Replacements in a Nanobody Against a Sulfurtransferase

The target is a sulfurtransferase, shown here as a sequence that may be one domain of it: MAIEANGKTFETDEEGYLVNLSEWEPAVAEVMAKEDDLELTDEHWDIINFLREYYEEYQIAPAVRVLTKAVGKKLGKEKGNSKYLYALFPYGPGKQACRFAGLPKPTGCI
The starting binder, a nanobody numbered sequentially along the chain shown: QVQLQESGGGLVQAGGSLRLSCAASGNISLSFEMGWYRQAPGKEREFVAAITSIGRIKYADSVKGRFTISRDNAKNTVYLQMNSLKPEDTAVYYCASDYGRYWGQGTQVTVSS

The two are predicted to dock like this:
Amino acid sequence: MAIEANGKTFETDEEGYLVNLSEWEPAVAEVMAKEDDLELTDEHWDIINFLREYYEEYQIAPAVRVLTKAVGKKLGKEKGNSKYLYALFPYGPGKQACRFAGLPKPTGCI
Amino acid sequence: QVQLQESGGGLVQAGGSLRLSCAASGNISLSFEMGWYRQAPGKEREFVAAITSIGRIKYADSVKGRFTISRDNAKNTVYLQMNSLKPEDTAVYYCASDYGRYWGQGTQVTVSS
């Protein structure tokens, strides 16, 4: 499968994750979000940027429980909670946000 | 929205040094990545260096050992110290943030032989 962004084609797997993670650019996240009927706000990008920084450091895509705690430590308790994250990513803040961020599918998560 | 302003470009002889600065303003995220790209005439824009909010740094192979990226989080400013400059480093240098989500207007660096 594939998505089109910035005049480029990006290969995705059956679940919509990028095949070549190194090819990710911000426009990919915008296209994926539009396919989910979401418009990305600065608050979404705070989480997406956090996820990319997290993956650069630990080489693992965090599941929602780990993401929630890590967001709380970095961005504060008002953002590091399930209600906040599900409001931004209603189809699953682990799966949906990692997909938008060009990370692999989170392990052990739903 | 983020705005990026570069400064510090100019003309320098080969073997010389320059220091570029880029100040960010607007809605700055706490995971704000900043970096430098460059584009020589007739070439594609290429990655130079980047630094994350936690200080993780990456360099292009062509500049390792000669260029040093750093940031001042209190000023939301990133710096690129360019030493041992070569004519091949001649380009417009662009500040970018959040993996290319935001871009500055660029500053010219010209290295004469």
The structures and outcomes below are all computed, not measured, so every verdict on binding is a prediction.

Trial 1. Answer with up, down, or flat: how does the serine 53 to tryptophan variant affect binding?

Result: Down, in the prediction, and plainly so. The best design so far remains the starting binder. Ser53 sits in the binder's second CDR loop. There its backbone hydrogen-bonds to the target's Glu53, and its small hydroxyl side chain hydrogen-bonds to the target's Glu53 and Lys74. With tryptophan, the model no longer settles on a reliable placement, so there are no new contacts to read. A likely reason is that a large, mostly nonpolar ring system is a poor substitute for a small polar group between two charged residues.

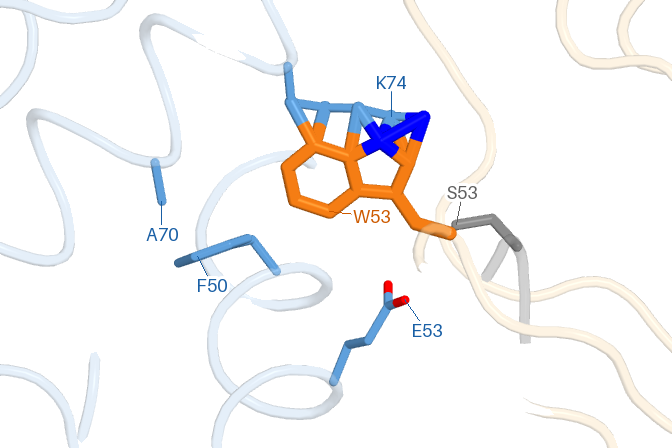
Close-up of serine 53 to tryptophan, with the old side chain in gray, the new one in orange, and the target's Phe50, Glu53, Ala70 and Lys74 in blue. Here and below, any dashes link polar atoms that lie close in one sampled model; the text goes by what most predictions agree on, which may be fewer bonds.

Trial 2. Is there any binding benefit from glycine 100 to leucine?

Result: None is predicted. It's a liability, ranking plainly below the best design so far, which stays unchanged. Gly100 lies in the third CDR loop and only grazes the target's Pro26, so little direct contact is at stake. The leucine variant nevertheless loses its dependable predicted placement. The contacts don't say why; perhaps this spot has little room for a side chain, since glycine has none.

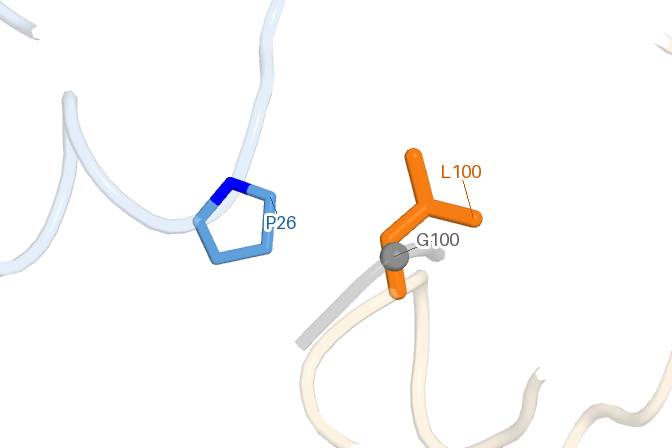
Close-up of glycine 100 to leucine, with the target's Pro26.

Trial 3. Weaker or stronger: the binder with tyrosine 99 to threonine and glycine 100 to aspartate?

Result: Weaker, by a large predicted margin, so neither replacement is carried forward. Tyr99, in the third CDR loop, packs against the target's Trp24 and Arg52, while the neighboring Gly100 makes only slight contact with Pro26. The double variant has no trustworthy modelled pose. Threonine lacks the aromatic ring that tyrosine lays against Trp24 and Arg52, which may account for part of the loss. The two changes came together, however, so their shares can't be separated.

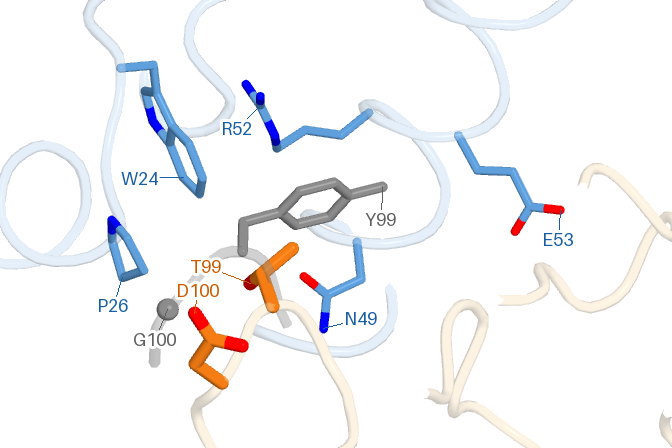
Close-up of tyrosine 99 to threonine and glycine 100 to aspartate, with the target's Trp24, Pro26, Asn49, Arg52 and Glu53.

Trial 4. We are trying to decide which designs to keep, so may I ask whether the variant with phenylalanine 32 to tryptophan and arginine 56 to lysine should bind the target worse than the best design so far?

Result: No, it is predicted to bind far better, and it becomes the best design so far. Phe32, in the first CDR loop, had no steady contact with the target. Trp32 hydrogen-bonds to Asp46 and packs against Asp46, Asn49, Phe50, Glu53, Lys74 and Leu75. In the second CDR loop, Arg56 had packed on the target's Glu56 and hydrogen-bonded to its backbone; Lys56 only brushes Glu56 and Glu57. Some packing by the binder's Leu30 and Ser31 is also lost. The new contacts suggest that tryptophan's larger ring, with a polar NH, suits this mixed surface, but the pair was never split, so the credit remains unassigned.

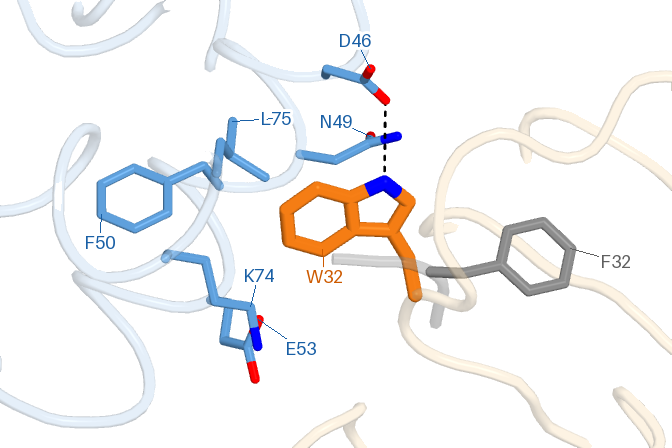
Close-up of phenylalanine 32 to tryptophan, with the target's Asp46, Asn49, Phe50, Glu53, Lys74 and Leu75.

Trial 5. Does aspartate 98 to leucine reduce the binder's affinity for the target?

Result: Yes, the prediction is a plain reduction, and Asp98 stays. This third-loop residue hydrogen-bonds to the target's Asn49. Leu98 packs on Trp45 and Asn49 instead, but its hydrocarbon side chain cannot hydrogen-bond. Around it, Trp32 gives up packing on Asp46, Phe50 and Lys74, though it gains some on Asp42. The inference is that added nonpolar contact does not repay the lost polar one beside Asn49.

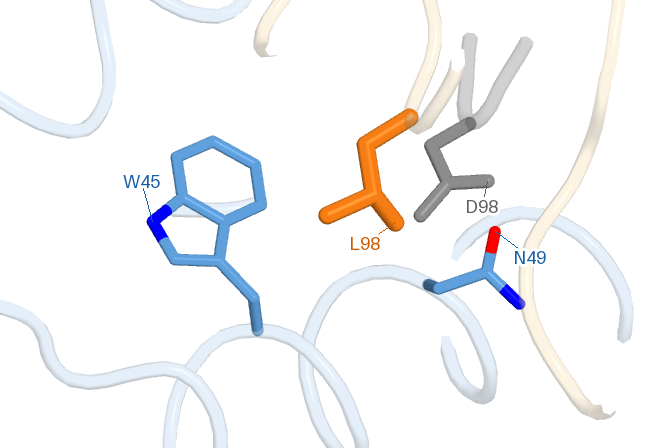
Close-up of aspartate 98 to leucine, with the target's Trp45 and Asn49.

Trial 6. Answer with up, down, or flat: how does the tyrosine 102 to glutamate variant affect binding?

Result: Down, with a large predicted drop, and the best design so far is kept. Tyr102, near the end of the third CDR loop, makes only light contact with the target's Asp42. With glutamate the model finds no pose it can stand behind. Glutamate and Asp42 both carry negative charge, so repulsion is a reasonable inference, though such a slight original contact doesn't fully explain so large a fall.

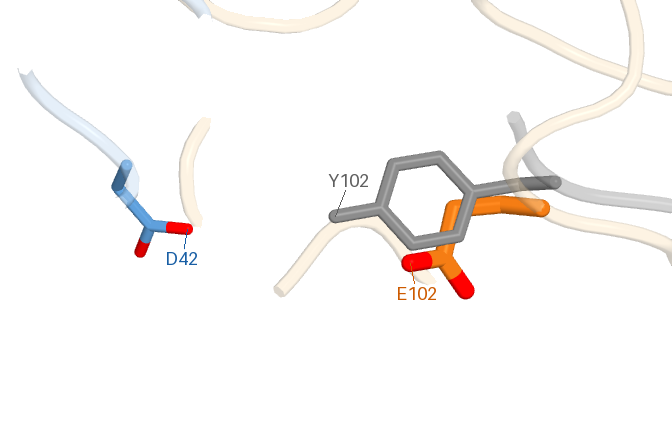
Close-up of tyrosine 102 to glutamate, with the target's Asp42.

Trial 7. Is there any binding benefit from aspartate 98 to asparagine?

Result: None. It's a liability in the prediction, and a large one, so Asp98 stays again. The starting point is the same hydrogen bond to the target's Asn49. Asparagine is nearly the same size as aspartate and can also hydrogen-bond, yet the predicted complex loses its well-defined placement. The contacts don't explain this. The trial does show that removing the negative charge at this length is not, by itself, predicted to help.

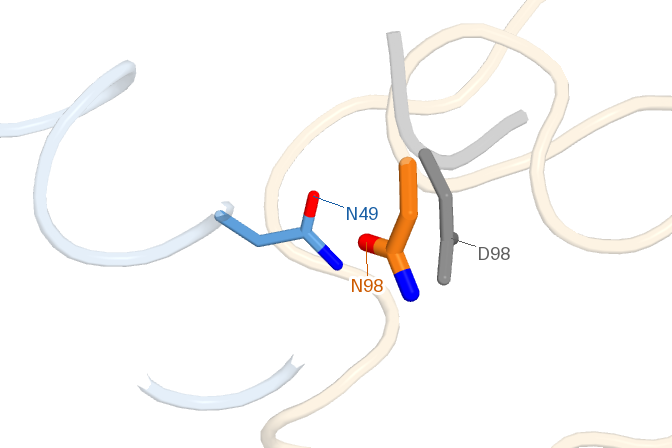
Close-up of aspartate 98 to asparagine, with the target's Asn49.

Trial 8. Weaker or stronger: the binder with arginine 101 to lysine?

Result: Weaker, by a large predicted margin, and Arg101 is retained. This third-loop arginine forms a salt bridge with the target's Asp42 and packs on Trp45. Lys101 still packs on Trp45, and on Pro26 too, but the salt bridge is gone. Hydrogen bonds from Trp32 to Asp46 and from Asp98 to Asn49 also disappear. Both side chains are positively charged, so charge alone is not enough here; arginine's larger charged group may be better suited to holding Asp42 while packing on the tryptophan.

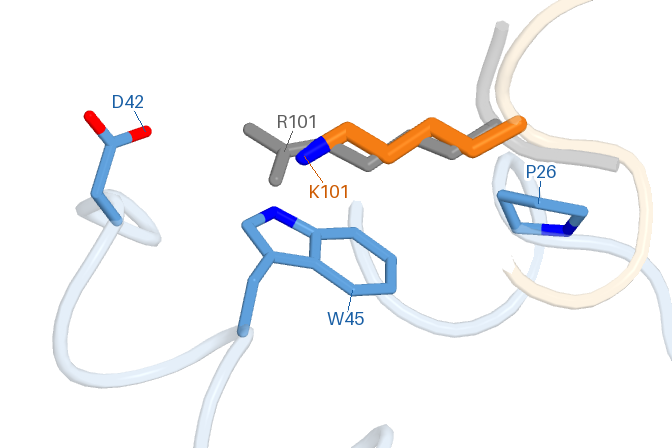
Close-up of arginine 101 to lysine, with the target's Pro26, Asp42 and Trp45.

Trial 9. We are still deciding which designs to keep: should the tyrosine 99 to tryptophan variant bind the target worse than the best design so far?

Result: No, it is predicted to bind better, by a plain margin, and it becomes the best design so far. In the design it replaces, Tyr99 packs on the target's Asn49, Arg52 and Glu53 and hydrogen-bonds to the backbone of Glu53. Trp99 gives up that hydrogen bond but keeps all three packing contacts and adds Trp24. Elsewhere, Leu30 gains packing on Asp46 and Leu75, while Trp32 loses its hydrogen bond to Asp46. The likely gain is a broader aromatic surface, reaching the target's own tryptophan.

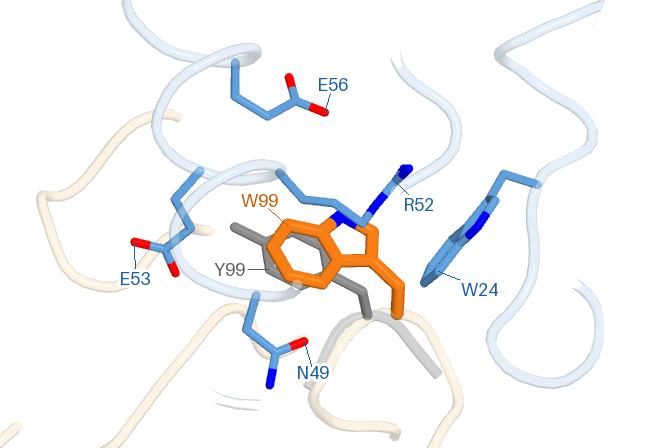
Close-up of tyrosine 99 to tryptophan, with the target's Trp24, Asn49, Arg52, Glu53 and Glu56.

Trial 10. Does the pair threonine 52 to aspartate and serine 53 to phenylalanine reduce the binder's affinity for the target?

Result: Yes, by a large amount in the prediction, and both original residues stay. In the second CDR loop, Thr52 packs on the target's Glu53 and Glu56, and Ser53 hydrogen-bonds to Glu53 through both its backbone and its side chain. The double variant has no reliable modelled pose. Aspartate would bring negative charge toward two glutamates, and phenylalanine has no hydroxyl to offer. Either could hurt, and the trial can't say which matters more.

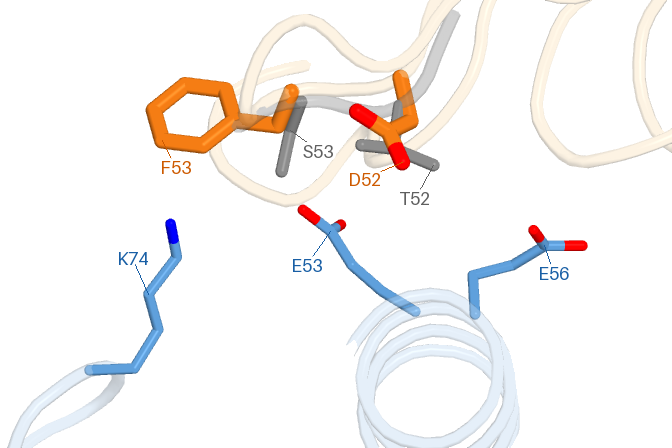
Close-up of threonine 52 to aspartate and serine 53 to phenylalanine, with the target's Glu53, Glu56 and Lys74.

Trial 11. Answer with up, down, or flat: how does the tryptophan 99 to glutamine variant affect binding?

Result: Down, and far down, by prediction; Trp99 is kept. It packs on the target's Trp24, Asn49, Arg52 and Glu53, and with glutamine the model can no longer place the binder with confidence. Glutamine is polar and has no ring, so the probable loss is the broad aromatic contact. Here the replacement stands alone, so the fall belongs to position 99.

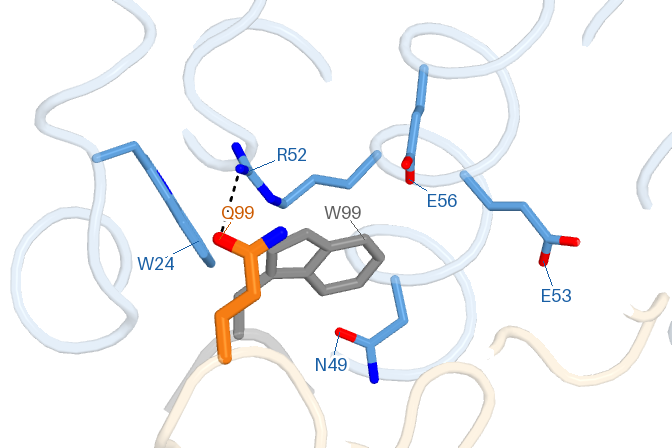
Close-up of tryptophan 99 to glutamine, with the target's Trp24, Asn49, Arg52, Glu53 and Glu56.

Trial 12. With Trp99 now in place, is there any binding benefit from aspartate 98 to leucine?

Result: None is predicted. It's a liability, again a plain one, and Asp98 remains. Asp98 hydrogen-bonds to the target's Asn49 and packs on it. Leu98 keeps the packing and adds Trp45, but loses the hydrogen bond. Leu30 also drops its packing on Asp46 and Leu75, although Trp32 regains a hydrogen bond to Asp46. As before, the inference is that a purely nonpolar side chain leaves Asn49 poorly satisfied, even with a different neighbor at 99.

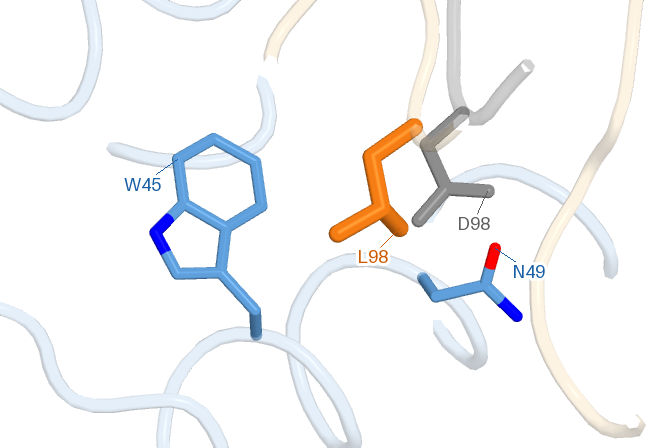
Close-up of aspartate 98 to leucine, with the target's Trp45 and Asn49.

Trial 13. Weaker or stronger: the binder with leucine 30 to alanine?

Result: Neither; the prediction is about level, and the best design so far is left as it was. Leu30, in the first CDR loop, packs on the target's Asp46 and Leu75, whereas the smaller Ala30 just grazes Lys74 and Leu75. Trp32 loses packing on Asp46, Asn49 and Phe50, while Ser29 gains a hydrogen bond to Asn49 and Ser31 packs on Asn49 and Phe50. These gains and losses may roughly cancel.

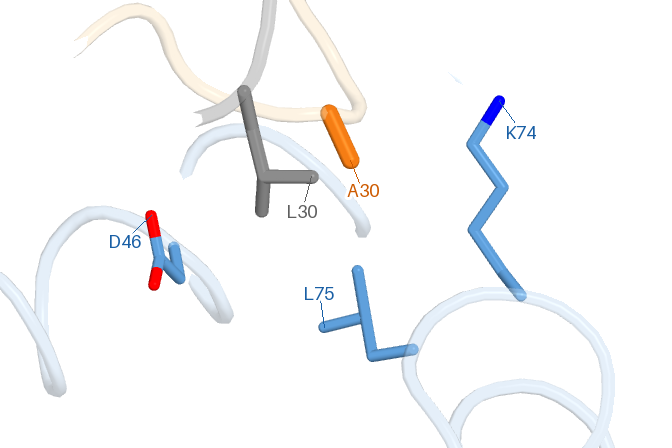
Close-up of leucine 30 to alanine, with the target's Asp46, Lys74 and Leu75.

Trial 14. For the decision on which designs to keep, should the aspartate 98 to glutamine variant bind the target worse than the best design so far?

Result: No, it should bind plainly better, according to the prediction, and it becomes the best design so far. The listed contacts at 98 do not change: Gln98, like Asp98, hydrogen-bonds to the target's Asn49 and packs on it. Trp32 regains its hydrogen bond to Asp46, and Leu30 loses its packing on Leu75. Glutamine is neutral and longer than aspartate. Since the equally neutral but shorter asparagine fared badly, length combined with polarity is the more plausible reason.

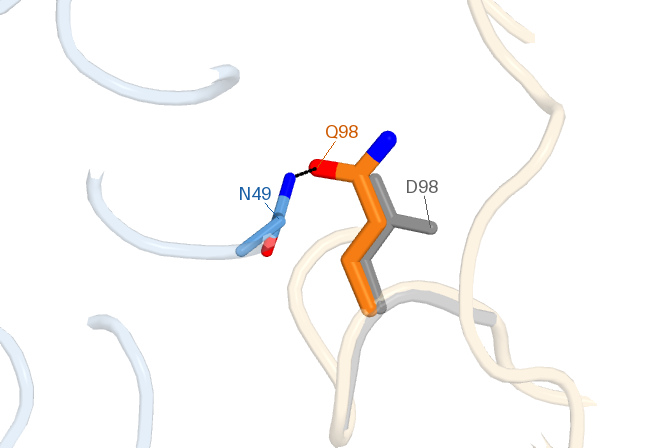
Close-up of aspartate 98 to glutamine, with the target's Asn49.

Trial 15. Does glutamine 98 to serine reduce the binder's affinity for the target?

Result: Yes, a plain reduction is predicted, and Gln98 stays. Its hydrogen bond to the target's Asn49 and its packing there both vanish, and Ser98 has only faint contact with Pro26 and Asn49. Serine is polar but short, so it probably can't reach far enough to replace what glutamine does.

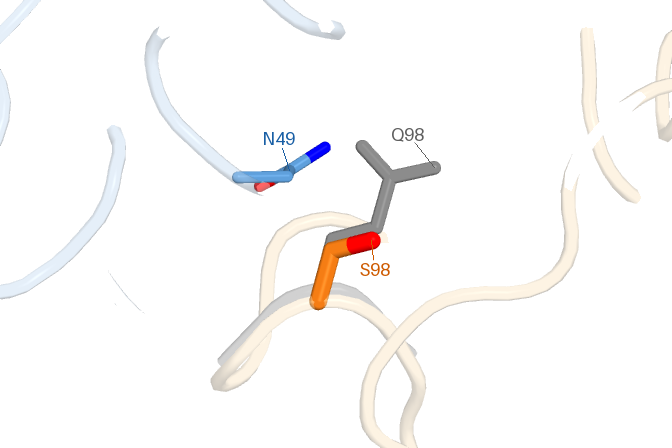
Close-up of glutamine 98 to serine, with the target's Asn49.

Trial 16. Answer with up, down, or flat: how does the variant with isoleucine 54 to tyrosine and glutamine 98 to leucine affect binding?

Result: Down, plainly, in the prediction, so neither replacement is kept. In the second CDR loop, the binder's Ile54 packs on the target's Glu57. Tyr54 does more: it packs on Glu53 and Glu57 and hydrogen-bonds to the backbone of Glu53. Leu98, meanwhile, packs on Trp45 and Asn49 but loses glutamine's hydrogen bond to Asn49, and Trp32 sheds packing on Phe50, Glu53 and Lys74. The loss at 98 fits the earlier leucine trials, but tyrosine 54 was never tried alone, so its own effect is unknown.

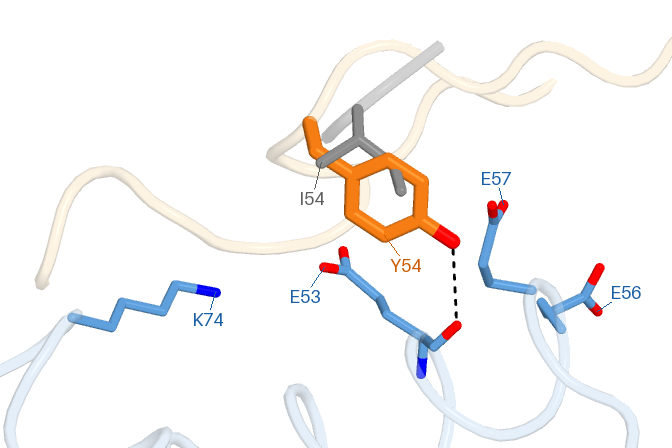
Close-up of isoleucine 54 to tyrosine, with the target's Glu53, Glu56, Glu57 and Lys74.

Trial 17. Is there any binding benefit from arginine 101 to phenylalanine?

Result: None. It's a liability, with a large predicted loss, and Arg101 stays. Arg101 packs on the target's Pro26 and Trp45 and forms a salt bridge with Asp42. Phe101 has no charge to pair with Asp42, and the modelled binder sits differently on the target. In that new pose, Phe101 packs on the target's Phe50, Glu53, Tyr54 and Glu57, and its backbone hydrogen-bonds to Glu53. Losing the charged anchor is a likely contributor.

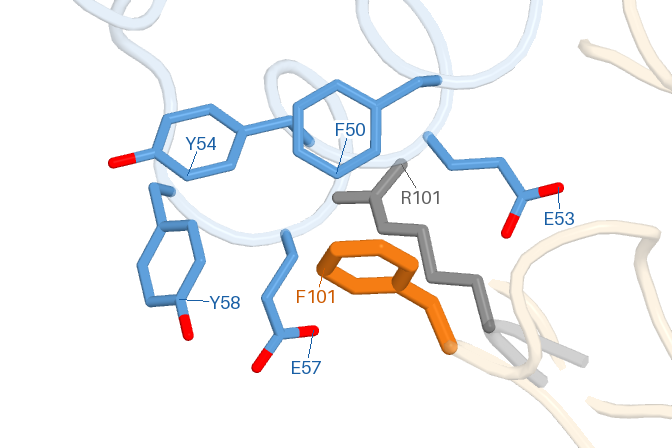
Close-up of arginine 101 to phenylalanine, the old binder laid onto the new pose, with the target's Phe50, Glu53, Tyr54, Glu57 and Tyr58.

Trial 18. Weaker or stronger: the binder with threonine 52 to serine and tryptophan 99 to tyrosine?

Result: Weaker, by a large predicted margin, and both replacements are dropped. Thr52 packs on the target's Glu53 and Glu56, while Ser52 has little more than a touch on Glu53. Tyr99 keeps packing on Trp24 and Arg52 and gains packing and a hydrogen bond at Glu56, but loses Asn49 and Glu53. The salt bridge between the binder's Lys58 and the target's Glu56 also goes. Smaller side chains at both positions may leave less packing, though the shares of the two can't be told apart.

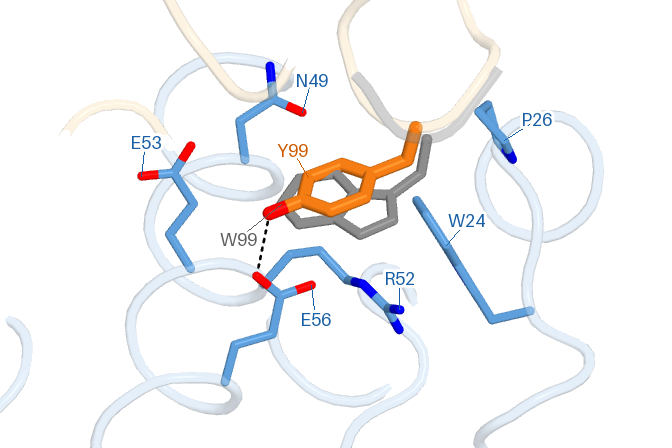
Close-up of tryptophan 99 to tyrosine, with the target's Trp24, Pro26, Asn49, Arg52, Glu53 and Glu56.

The overall best is the design reached in trial 14, predicted to bind far better than the start. It carries Trp32, Lys56, Gln98 and Trp99: QVQLQESGGGLVQAGGSLRLSCAASGNISLSWEMGWYRQAPGKEREFVAAITSIGKIKYADSVKGRFTISRDNAKNTVYLQMNSLKPEDTAVYYCASQWGRYWGQGTQVTVSS

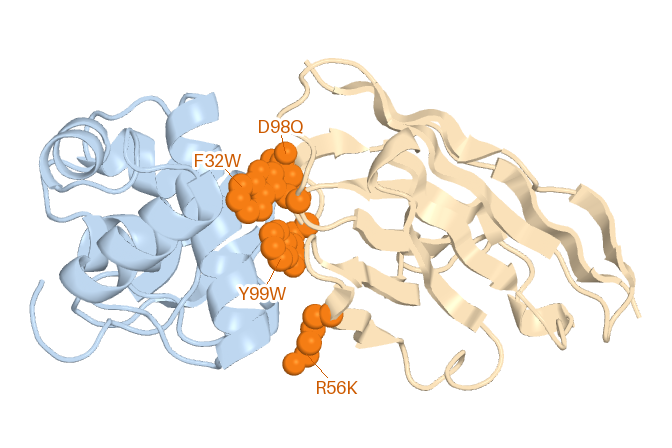
The whole final complex, with the target in pale blue, the binder in pale orange, and the side chains that differ from the start as orange spheres.

What does this target want from a binder? The predictions favor broad aromatic side chains at two places. At 99, tryptophan does better than tyrosine when changed alone, and glutamine does far worse. At 32, tryptophan makes wide contact with the helices, though it arrived together with Lys56, so its share of the gain is uncertain.

Position 98 favors a polar side chain long enough to hydrogen-bond with Asn49. Glutamine is the best tried; asparagine and serine fall short, and leucine ranks worse each time it appears, once alongside another change. Position 101 favors arginine, which pairs with Asp42 while packing on Pro26 and Trp45; neither lysine nor phenylalanine replaces it.

In the second CDR loop, a small hydroxyl residue at 53 suits Glu53 and Lys74, and bulky aromatics there rank worse, one of them in a pair. Threonine at 52 is favored more tentatively, because it was changed only in pairs. The modelled contacts of Lys56 and Lys58 with the target's Glu56 suit an acidic surface, but Lys58 was never varied. Position 30 appears tolerant of alanine.

The predictions advise against adding negative charge near the target's acidic residues, as with glutamate at 102, and against filling glycine 100 with leucine. They also caution against trading a specific polar contact for nonpolar packing alone.